# Reshaping a nanobody against a HutD family protein

On the HutD family protein from Cohaesibacter, this nanobody covers a patch of beta strands and their neighboring loops. The surface mixes alanines, valines and isoleucines with charged arginines and glutamates.

Target sequence: MREGAQSASAWHSEELSMKLLSAAGHRCMPWKNGKGETVEIAISPEGAALSEFDWRLSMASVTEPGPFSPFPGIARVLAIVSGGGLQLILSGREVRVERHGQAIAFSGTEMVTSVPFEGPVRDLNLMVREDRYLAAIERLSGEYEQTLAVAEGITFIVALSSCHVTDENTVYRLDPLDALRLDPGDPQVRLDGSGGRYEILVARIIETSSPMAGLPETN

Starting nanobody: QLQLVESGGGLVQAGGSLRLSCTASGFSFGMGWFRQGPGKEREFVASINNFSGSTYYADSVKGRFTISRDNAKNTLYLQMNSLKSEDTAVYYCAAGRTFGSLNAGEEDAYNYWGKGTRVTVSS

Computed backbone of the complex, before any changes:
């Protein structure tokens, strides 16, 4: 993984898309206690404070056991990016979230303590206003090209390995921790690892009040 | 509040088939089926990520049950084939505001629940 440095593919990012969010450009927020950091990939509204956001996609480095900060009114989905994983204690229950496993969803009001295992752990964390948004994270991997549909809401592809994401006219080269944002109306994309295995996390956000998404039925 | 209404339950002979439906008043990423048999705790049956189509099944129903969804109608289906007497239960539709497949089989992952539809499998 490059240390915030840009690769040859990254030198094209500013010319190719407002959608590419290079790892070097993610907003870094070290913790007060010096024991970790949060890297913000995206937030809505842009520049919103932690008490004011509608949704937020971030990565946190967890090096020591400790509690998660509560976020009233927020729904959360969390997956492991690197390290062995986190043992979570959720309101007195234990759940093991592993590097190659899938995401866990929980309420921001839950009392959560985490214990990292097998090295320093980094997680991907998606937080949304629970009364306005739906959220999901899935882990995808493969050795062959896959098609990923772009849907009614916002999609973020977060690379865990080098990969290519190709739409009709553009090839996006992602290095680990780069993200690509896809919005409603964007064409579907193809994912590949350039002849090798690739791994990504796909985060999706849908606003429930959107006129075209999640229309209620009268039943 | 998201409303969920199940239908399609009834009496069926062992070895038979039945299709349950659950109509939702709006979209959710995760929906699933749980069931509660006589004298038993409610247990996971199947779930689906309504966006990606990824599906998850309890071991006891794999190969016999198929979960699917019609997103245009916000309707979840459970096709139940090769039914056994052990499948006798009240079947509940569930939906979550968020979806993480690690806990897709846990009741706590779901915020909204239907009233249930009864399935009785006779010998």
């Amino acid at each position: 993984m490059r240390e915030g440095a840009q690769s040859a593919s990254a030198w094209h990012s500013e010319e190719l898309s407002m959608k590419l969010l290079s790892a070097a450009g993610h907003r870094c927020m070290p913790w007060k206690n010096g024991k970790g950091e949060t890297v913000e990939i995206a937030i809505s509204p842009e520049g919103a404070a932690l008490s004011e956001f509608d949704w937020r996609l971030s990565m946190a480095s967890v090096t020591e056991p400790g509690p998660f900060s509560p976020f009233p009114g927020i729904a959360r989905v969390l997956a492991i990016v690197s390290g062995g994983g986190l043992q979570l204690i959720l309101s007195g229950r234990e759940v093991r979230v592993e590097r190659h496993g899938q995401a866990i969803a929980f309420s921001g009001t839950e009392m959560v303590t985490s214990v990292p295992f097998e090295g320093p752990v980094r997680d991907l964390n998606l937080m949304v206003r629970e009364d306005r948004y739906l959220a999901a994270i899935e882990r995808l991997s493969g050795e062959y090209e896959q098609t990923l549909a772009v849907a009614e809401g916002i999609t973020f592809i977060v690379a865990l390995s080098s990969c290519h994401v190709t739409d009709e006219n553009t090839v996006y080269r992602l290095d680990p921790l780069d993200a690509l944002r896809l919005d409603p109306g964007d064409p579907q994309v193809r994912l590949d690892g350039s002849g090798g295995r690739y791994e990504i996390l796909v985060a999706r956000i849908i606003e429930t009040s959107s006129p075209m998404a999640g229309l209620p039925e009268t039943n | 509040q998201l409303q969920l209404v199940e239908s399609g339950g009834g009496l069926v002979q062992a070895g038979g088939s039945l299709r349950l439906s659950c109509t939702a008043s709006g979209f959710s990423f995760g929906m699933g089926w749980f069931r509660q048999g006589p004298g038993k705790e409610r247990e996971f049956v199947a779930s689906i990520n309504n966006f990606s189509g990824s599906t998850y099944y309890a071991d006891s129903v794999k190969g016999r049950f198929t979960i699917s969804r019609d997103n245009a109608k916000n309707t979840l289906y459970l096709q139940m084939n090769s039914l056994k007497s052990e499948d006798t239960a009240v079947y509940y539709c569930a939906a979550g505001r968020t979806f993480g497949s690690l806990n897709a089989g846990e009741e706590d992952a779901y915020n909204y629940w239907g009233k249930g539809t009864r399935v009785t499998v006779s010998s």

Every structure and outcome here is a computed prediction, with nothing measured in a lab. Residues are numbered sequentially along each chain, not by an antibody scheme.

At the start, the binder's third complementarity-determining loop (CDR3) makes backbone hydrogen bonds with target Ala103 and Ala135, while binder Phe27, Phe29 and Phe51 rest around target Arg204 and Ile206. Each variant makes one change to the current lead, the best binder design so far.

## 1. Ala109 to Ile

Is Ala109 to Ile predicted to be a gain-of-binding variant?

Result: Yes, it gains predicted binding and becomes the current lead. Alanine has no stable contact with the target, whereas isoleucine reaches target Ala105. The longer side chain probably buries more nonpolar surface.

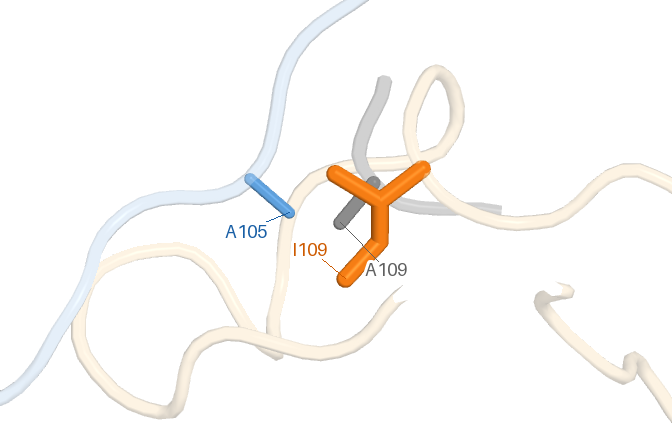
Ala109 to Ile beside target Ala105, with the old side chain gray, the new one orange and the target blue. Throughout, dashed lines are the polar contacts of just the one model drawn; some don't hold up in repeat predictions, and the text doesn't count them.

## 2. Ser101 to Gln

After Ser101 to Gln, is the nanobody expected to bind more or less avidly?

Result: Far less avidly, the prediction suggests. Serine rests against target Gln102 and shares a backbone hydrogen bond with Ala103. With glutamine, the binder cannot be reliably placed, perhaps because a long side chain crowds this close approach.

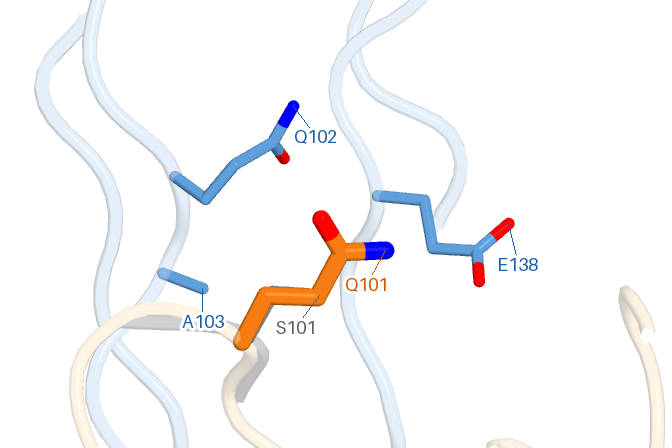
Ser101 to Gln, with target Gln102, Ala103 and Glu138.

## 3. Phe99 to Val

How does predicted affinity respond to Phe99 to Val?

Result: It falls sharply. Phenylalanine pairs its backbone with target Ala135, while the valine variant finds no convincing docking position. Valine could make the same bond, so the contacts alone do not explain the loss.

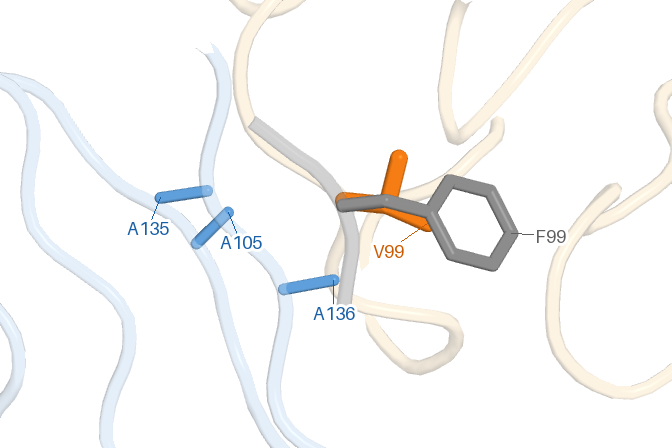
Phe99 to Val, with target Ala105, Ala135 and Ala136.

## 4. Asn49 to Asp

Were the binder to carry Asn49 to Asp, how would it fare?

Result: Likely worse than the current lead. Asparagine only grazes target Glu138, and with aspartate the modelled complex becomes uncertain. Repulsion between the neighboring negative charges is a plausible cause.

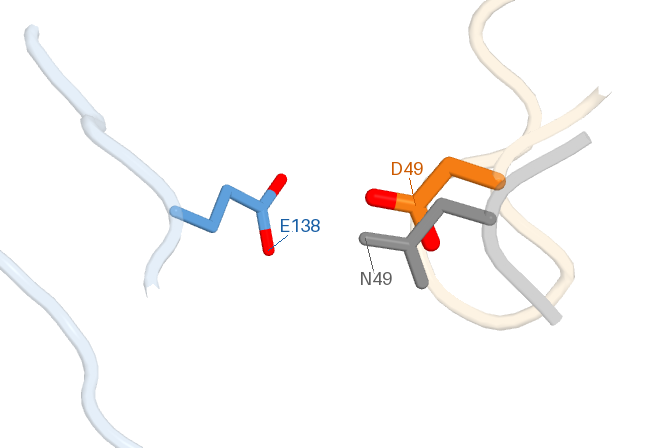
Asn49 to Asp, with target Glu138.

## 5. Glu106 to Gly

Should Glu106 to Gly count as a predicted gain in binding?

Result: No, it is a large predicted loss. Glutamate forms a salt bridge with target Arg93, whereas the glycine variant has no dependable placement. Glycine removes the whole side chain along with the charge, and may leave the loop too flexible.

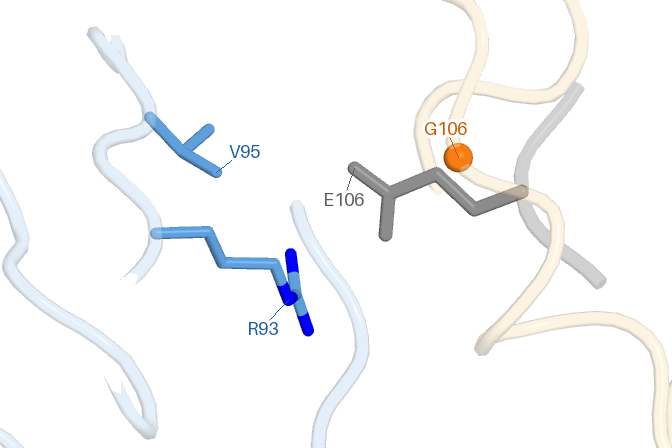
Glu106 to Gly, with target Arg93 and Val95.

## 6. Thr98 to Ile

Does Thr98 to Ile make modelled binding more or less avid?

Result: Much more avid, it seems, and this variant becomes the current lead. Threonine sits against target Ala75 and Val77. Isoleucine keeps both and adds Ala105 and Phe106. Trading a polar hydroxyl for more hydrocarbon appears to suit this greasy patch.

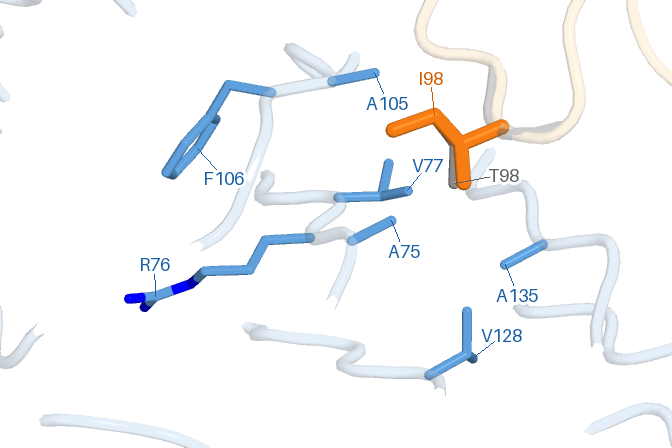
Thr98 to Ile, with target Ala75, Val77, Ala105 and Phe106.

## 7. Ser101 to Gly

What happens to predicted affinity with Ser101 to Gly?

Result: It rises, and the change is carried forward. Glycine keeps the backbone bond to target Ala103 but gives up serine's contact with Gln102. Binder Asn49 also loses a hydrogen bond that it makes to target Glu138 in the previous lead. Despite these losses, having no side chain may let the backbones fit together more comfortably.

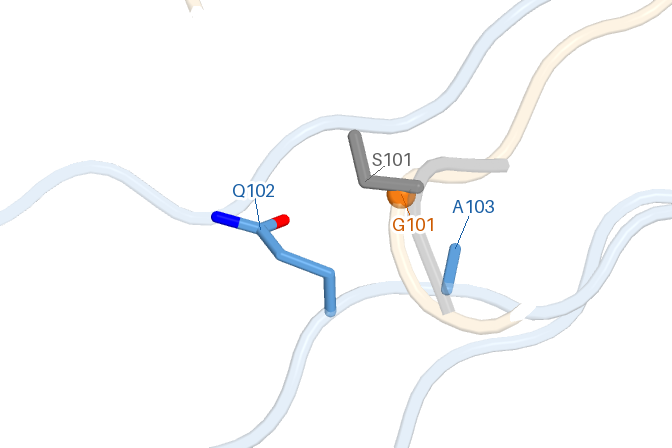
Ser101 to Gly, with target Gln102 and Ala103.

## 8. Asn103 to Asp

How would a binder with Asn103 to Asp compare with the current lead?

Result: Likely worse. Both residues touch target Ile104 and hydrogen-bond to the Ala105 backbone, and aspartate also leans on Ala105. Elsewhere, binder Tyr56, Ile98 and Gly100 gain contacts, while Phe51 leaves target Ala149. The contacts offer no clear explanation, though partly burying a charge may be costly.

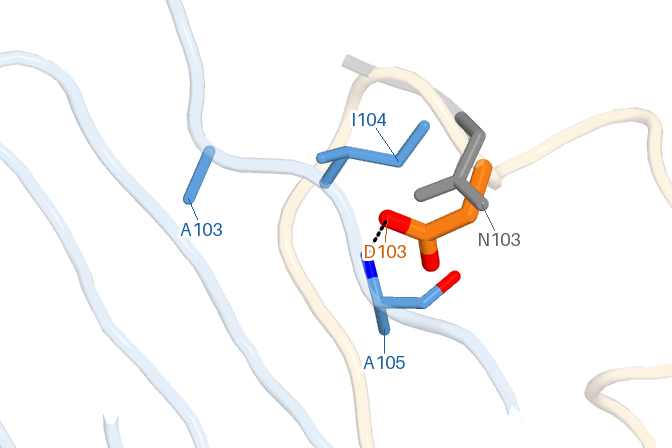
Asn103 to Asp, with target Ala103, Ile104 and Ala105.

## 9. Phe29 to Ala

Does Phe29 to Ala qualify as a gain in computed binding?

Result: Yes, and it becomes the current lead. Phenylalanine lies against target Leu134, Ala135, Ala136, Arg204 and Ile206, while alanine merely brushes Leu134 and Ala135. Binder Phe51, however, trades target Ala149 and Ala151 for Ala136 and Ile206. Removing one ring may let the other settle into a better position.

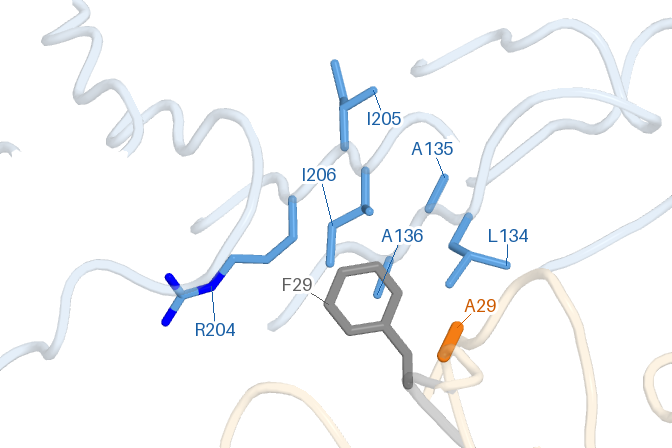
Phe29 to Ala, with target Leu134, Ala135, Ala136, Arg204 and Ile206.

## 10. Ile98 to Val

After Ile98 to Val, is predicted binding more or less avid?

Result: Apparently neither, so isoleucine stays. Valine keeps target Ala75, Val77 and Ala105 and exchanges Phe106 for Ala135. Binder Arg97 loses hydrogen bonds to target Thr208 and the Tyr133 backbone. Either branched hydrocarbon seems adequate for this patch.

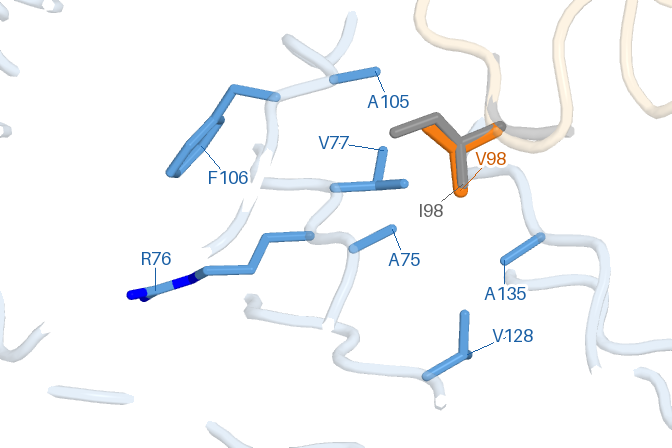
Ile98 to Val, with target Ala75, Val77, Ala105, Phe106 and Ala135.

## 11. Ile109 to Tyr

Which way does predicted affinity move with Ile109 to Tyr?

Result: It falls steeply. Tyrosine retains isoleucine's contact with target Ala105, adds Arg93 and Phe106, and hydrogen-bonds to Arg93 and Glu110. Meanwhile, binder Ile98 shifts from target Val77 and Phe106 to Leu134 and Ala135, binder Leu102 loses target Val95, and binder Phe99 gains a backbone bond to target Ile137. The bulky ring may pull CDR3 away from its preferred packing.

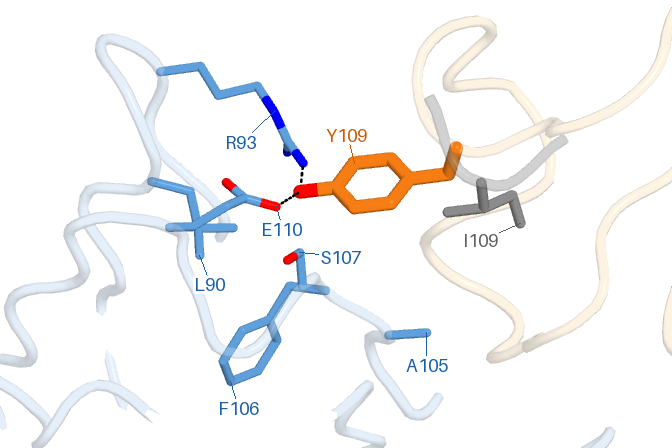
Ile109 to Tyr, with target Arg93, Ala105, Phe106 and Glu110.

## 12. Ile109 to Met

Were the binder to carry Ile109 to Met, where would it stand?

Result: Likely on par with the current lead, which is retained. Methionine touches target Ala105, as isoleucine does, and extends to Phe106. A flexible nonpolar chain seems to fit, with no evident benefit from its extra reach.

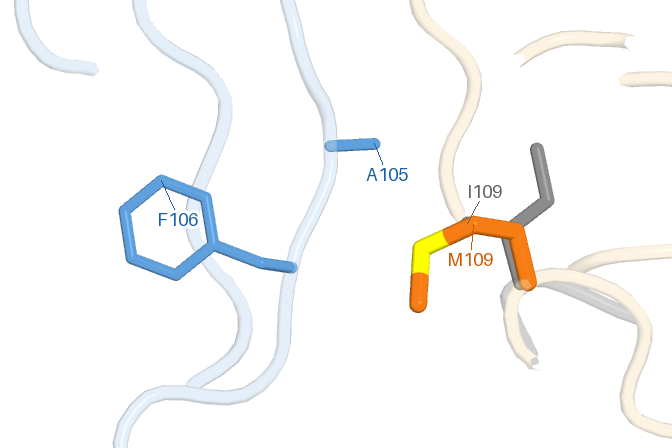
Ile109 to Met, with target Ala105 and Phe106.

## 13. Leu102 to Trp

Is Leu102 to Trp expected to gain binding?

Result: No, the prediction is neutral, and leucine stays. Tryptophan preserves contact with target Val95 and Ile104 and the backbone bond to Ala103. It swaps Val97 for Arg96, also hydrogen-bonding to that residue's backbone. The gains and losses may simply cancel.

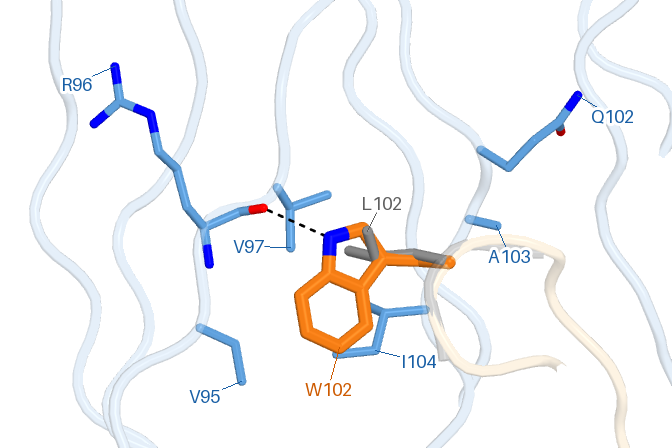
Leu102 to Trp, with target Val95, Arg96, Val97 and Ile104.

## 14. Phe99 to Glu

With Phe99 to Glu, does the modelled nanobody bind more or less avidly?

Result: Far less avidly, it seems. Glutamate keeps the backbone bond to target Ala135 and adds another to Ile137, while the bond to target Ala103 passes from binder Gly101 to Gly100. These contacts do not account for the drop. Since valine also fares badly, the aromatic ring may help shape the loop.

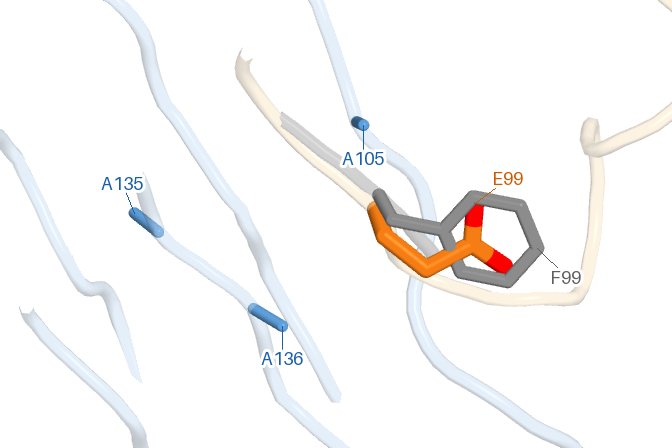
Phe99 to Glu, with target Ala105, Ala135 and Ala136.

## 15. Glu106 to Gln

What does Glu106 to Gln do to predicted affinity?

Result: It holds steady, and glutamate is kept. The salt bridge with target Arg93 fades to a glancing contact. The charge therefore looks dispensable, suggesting that glycine's poor showing here comes from lost bulk or added flexibility.

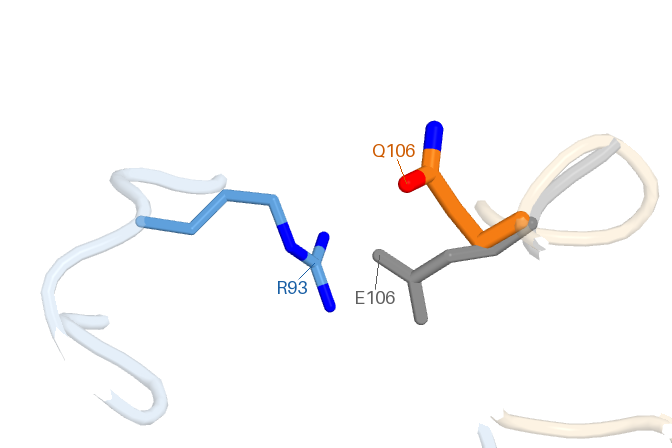
Glu106 to Gln, with target Arg93.

## 16. Ser28 to Met

How would Ser28 to Met fare against the current lead?

Result: Likely about the same, so serine remains. Serine hardly reaches target Leu134, whereas methionine lies against it. The added contact may be too peripheral to matter.

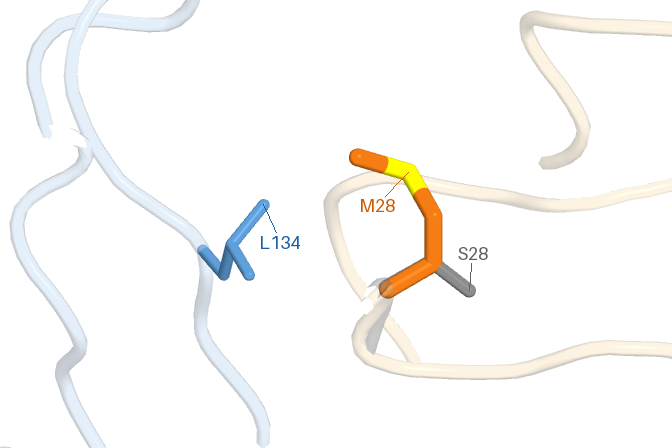
Ser28 to Met, with target Leu134.

## 17. Asp108 to Trp

Should Asp108 to Trp be considered a gain-of-binding variant?

Result: No, predicted binding is about level, and the current lead stands. Aspartate skims target Arg93, while tryptophan settles on Ala105 and Phe106. Binder Ile98 already contacts both, so there may be little left to gain.

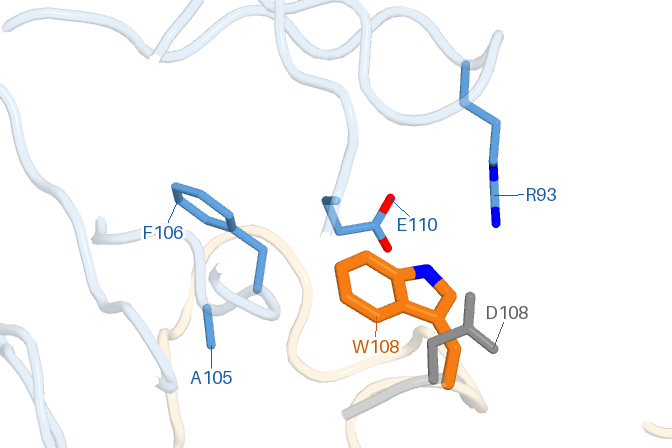
Asp108 to Trp, with target Arg93, Ala105 and Phe106.

## The final design and what the target wants

The best design is variant 9, which combines Ala109 to Ile, Thr98 to Ile, Ser101 to Gly and Phe29 to Ala. It ranks far above the start, and its interface is predicted with confidence.

Final nanobody: QLQLVESGGGLVQAGGSLRLSCTASGFSAGMGWFRQGPGKEREFVASINNFSGSTYYADSVKGRFTISRDNAKNTLYLQMNSLKSEDTAVYYCAAGRIFGGLNAGEEDIYNYWGKGTRVTVSS

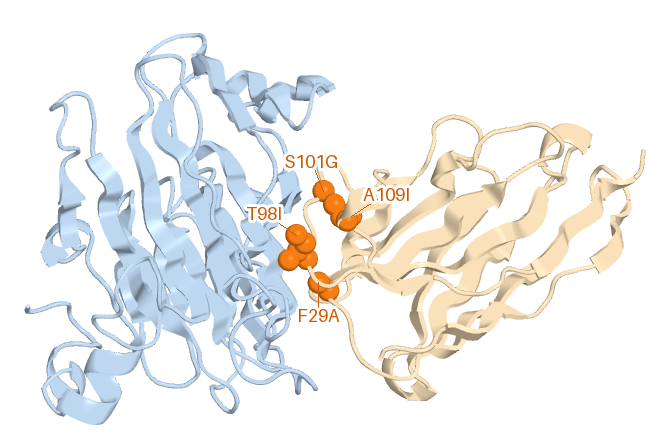
The final complex, with the target pale blue, the binder pale orange and the side chains that differ from the start as orange spheres.

The predictions favor a CDR3 that pairs its backbone with the target's, joining binder Arg97 and Phe99 to target Ala135, and binder Gly101 and Leu102 to target Ala103. Around those bonds they favor nonpolar binder side chains: isoleucine or valine at 98 against target Ala75, Val77 and Ala105, leucine or tryptophan at 102 against target Val95 and Ile104, and isoleucine or methionine at 109 against target Ala105.

Elsewhere on the binder, they prefer phenylalanine at 99, glycine at 101, and glutamate or glutamine at 106. Alanine does better than phenylalanine at 29, apparently by leaving room for Phe51.

They argue against aspartate at 49 or 103, valine or glutamate at 99, glutamine at 101, glycine at 106 and tyrosine at 109. On this surface, preserving the loop's fit seems to matter more to predicted binding than adding contacts.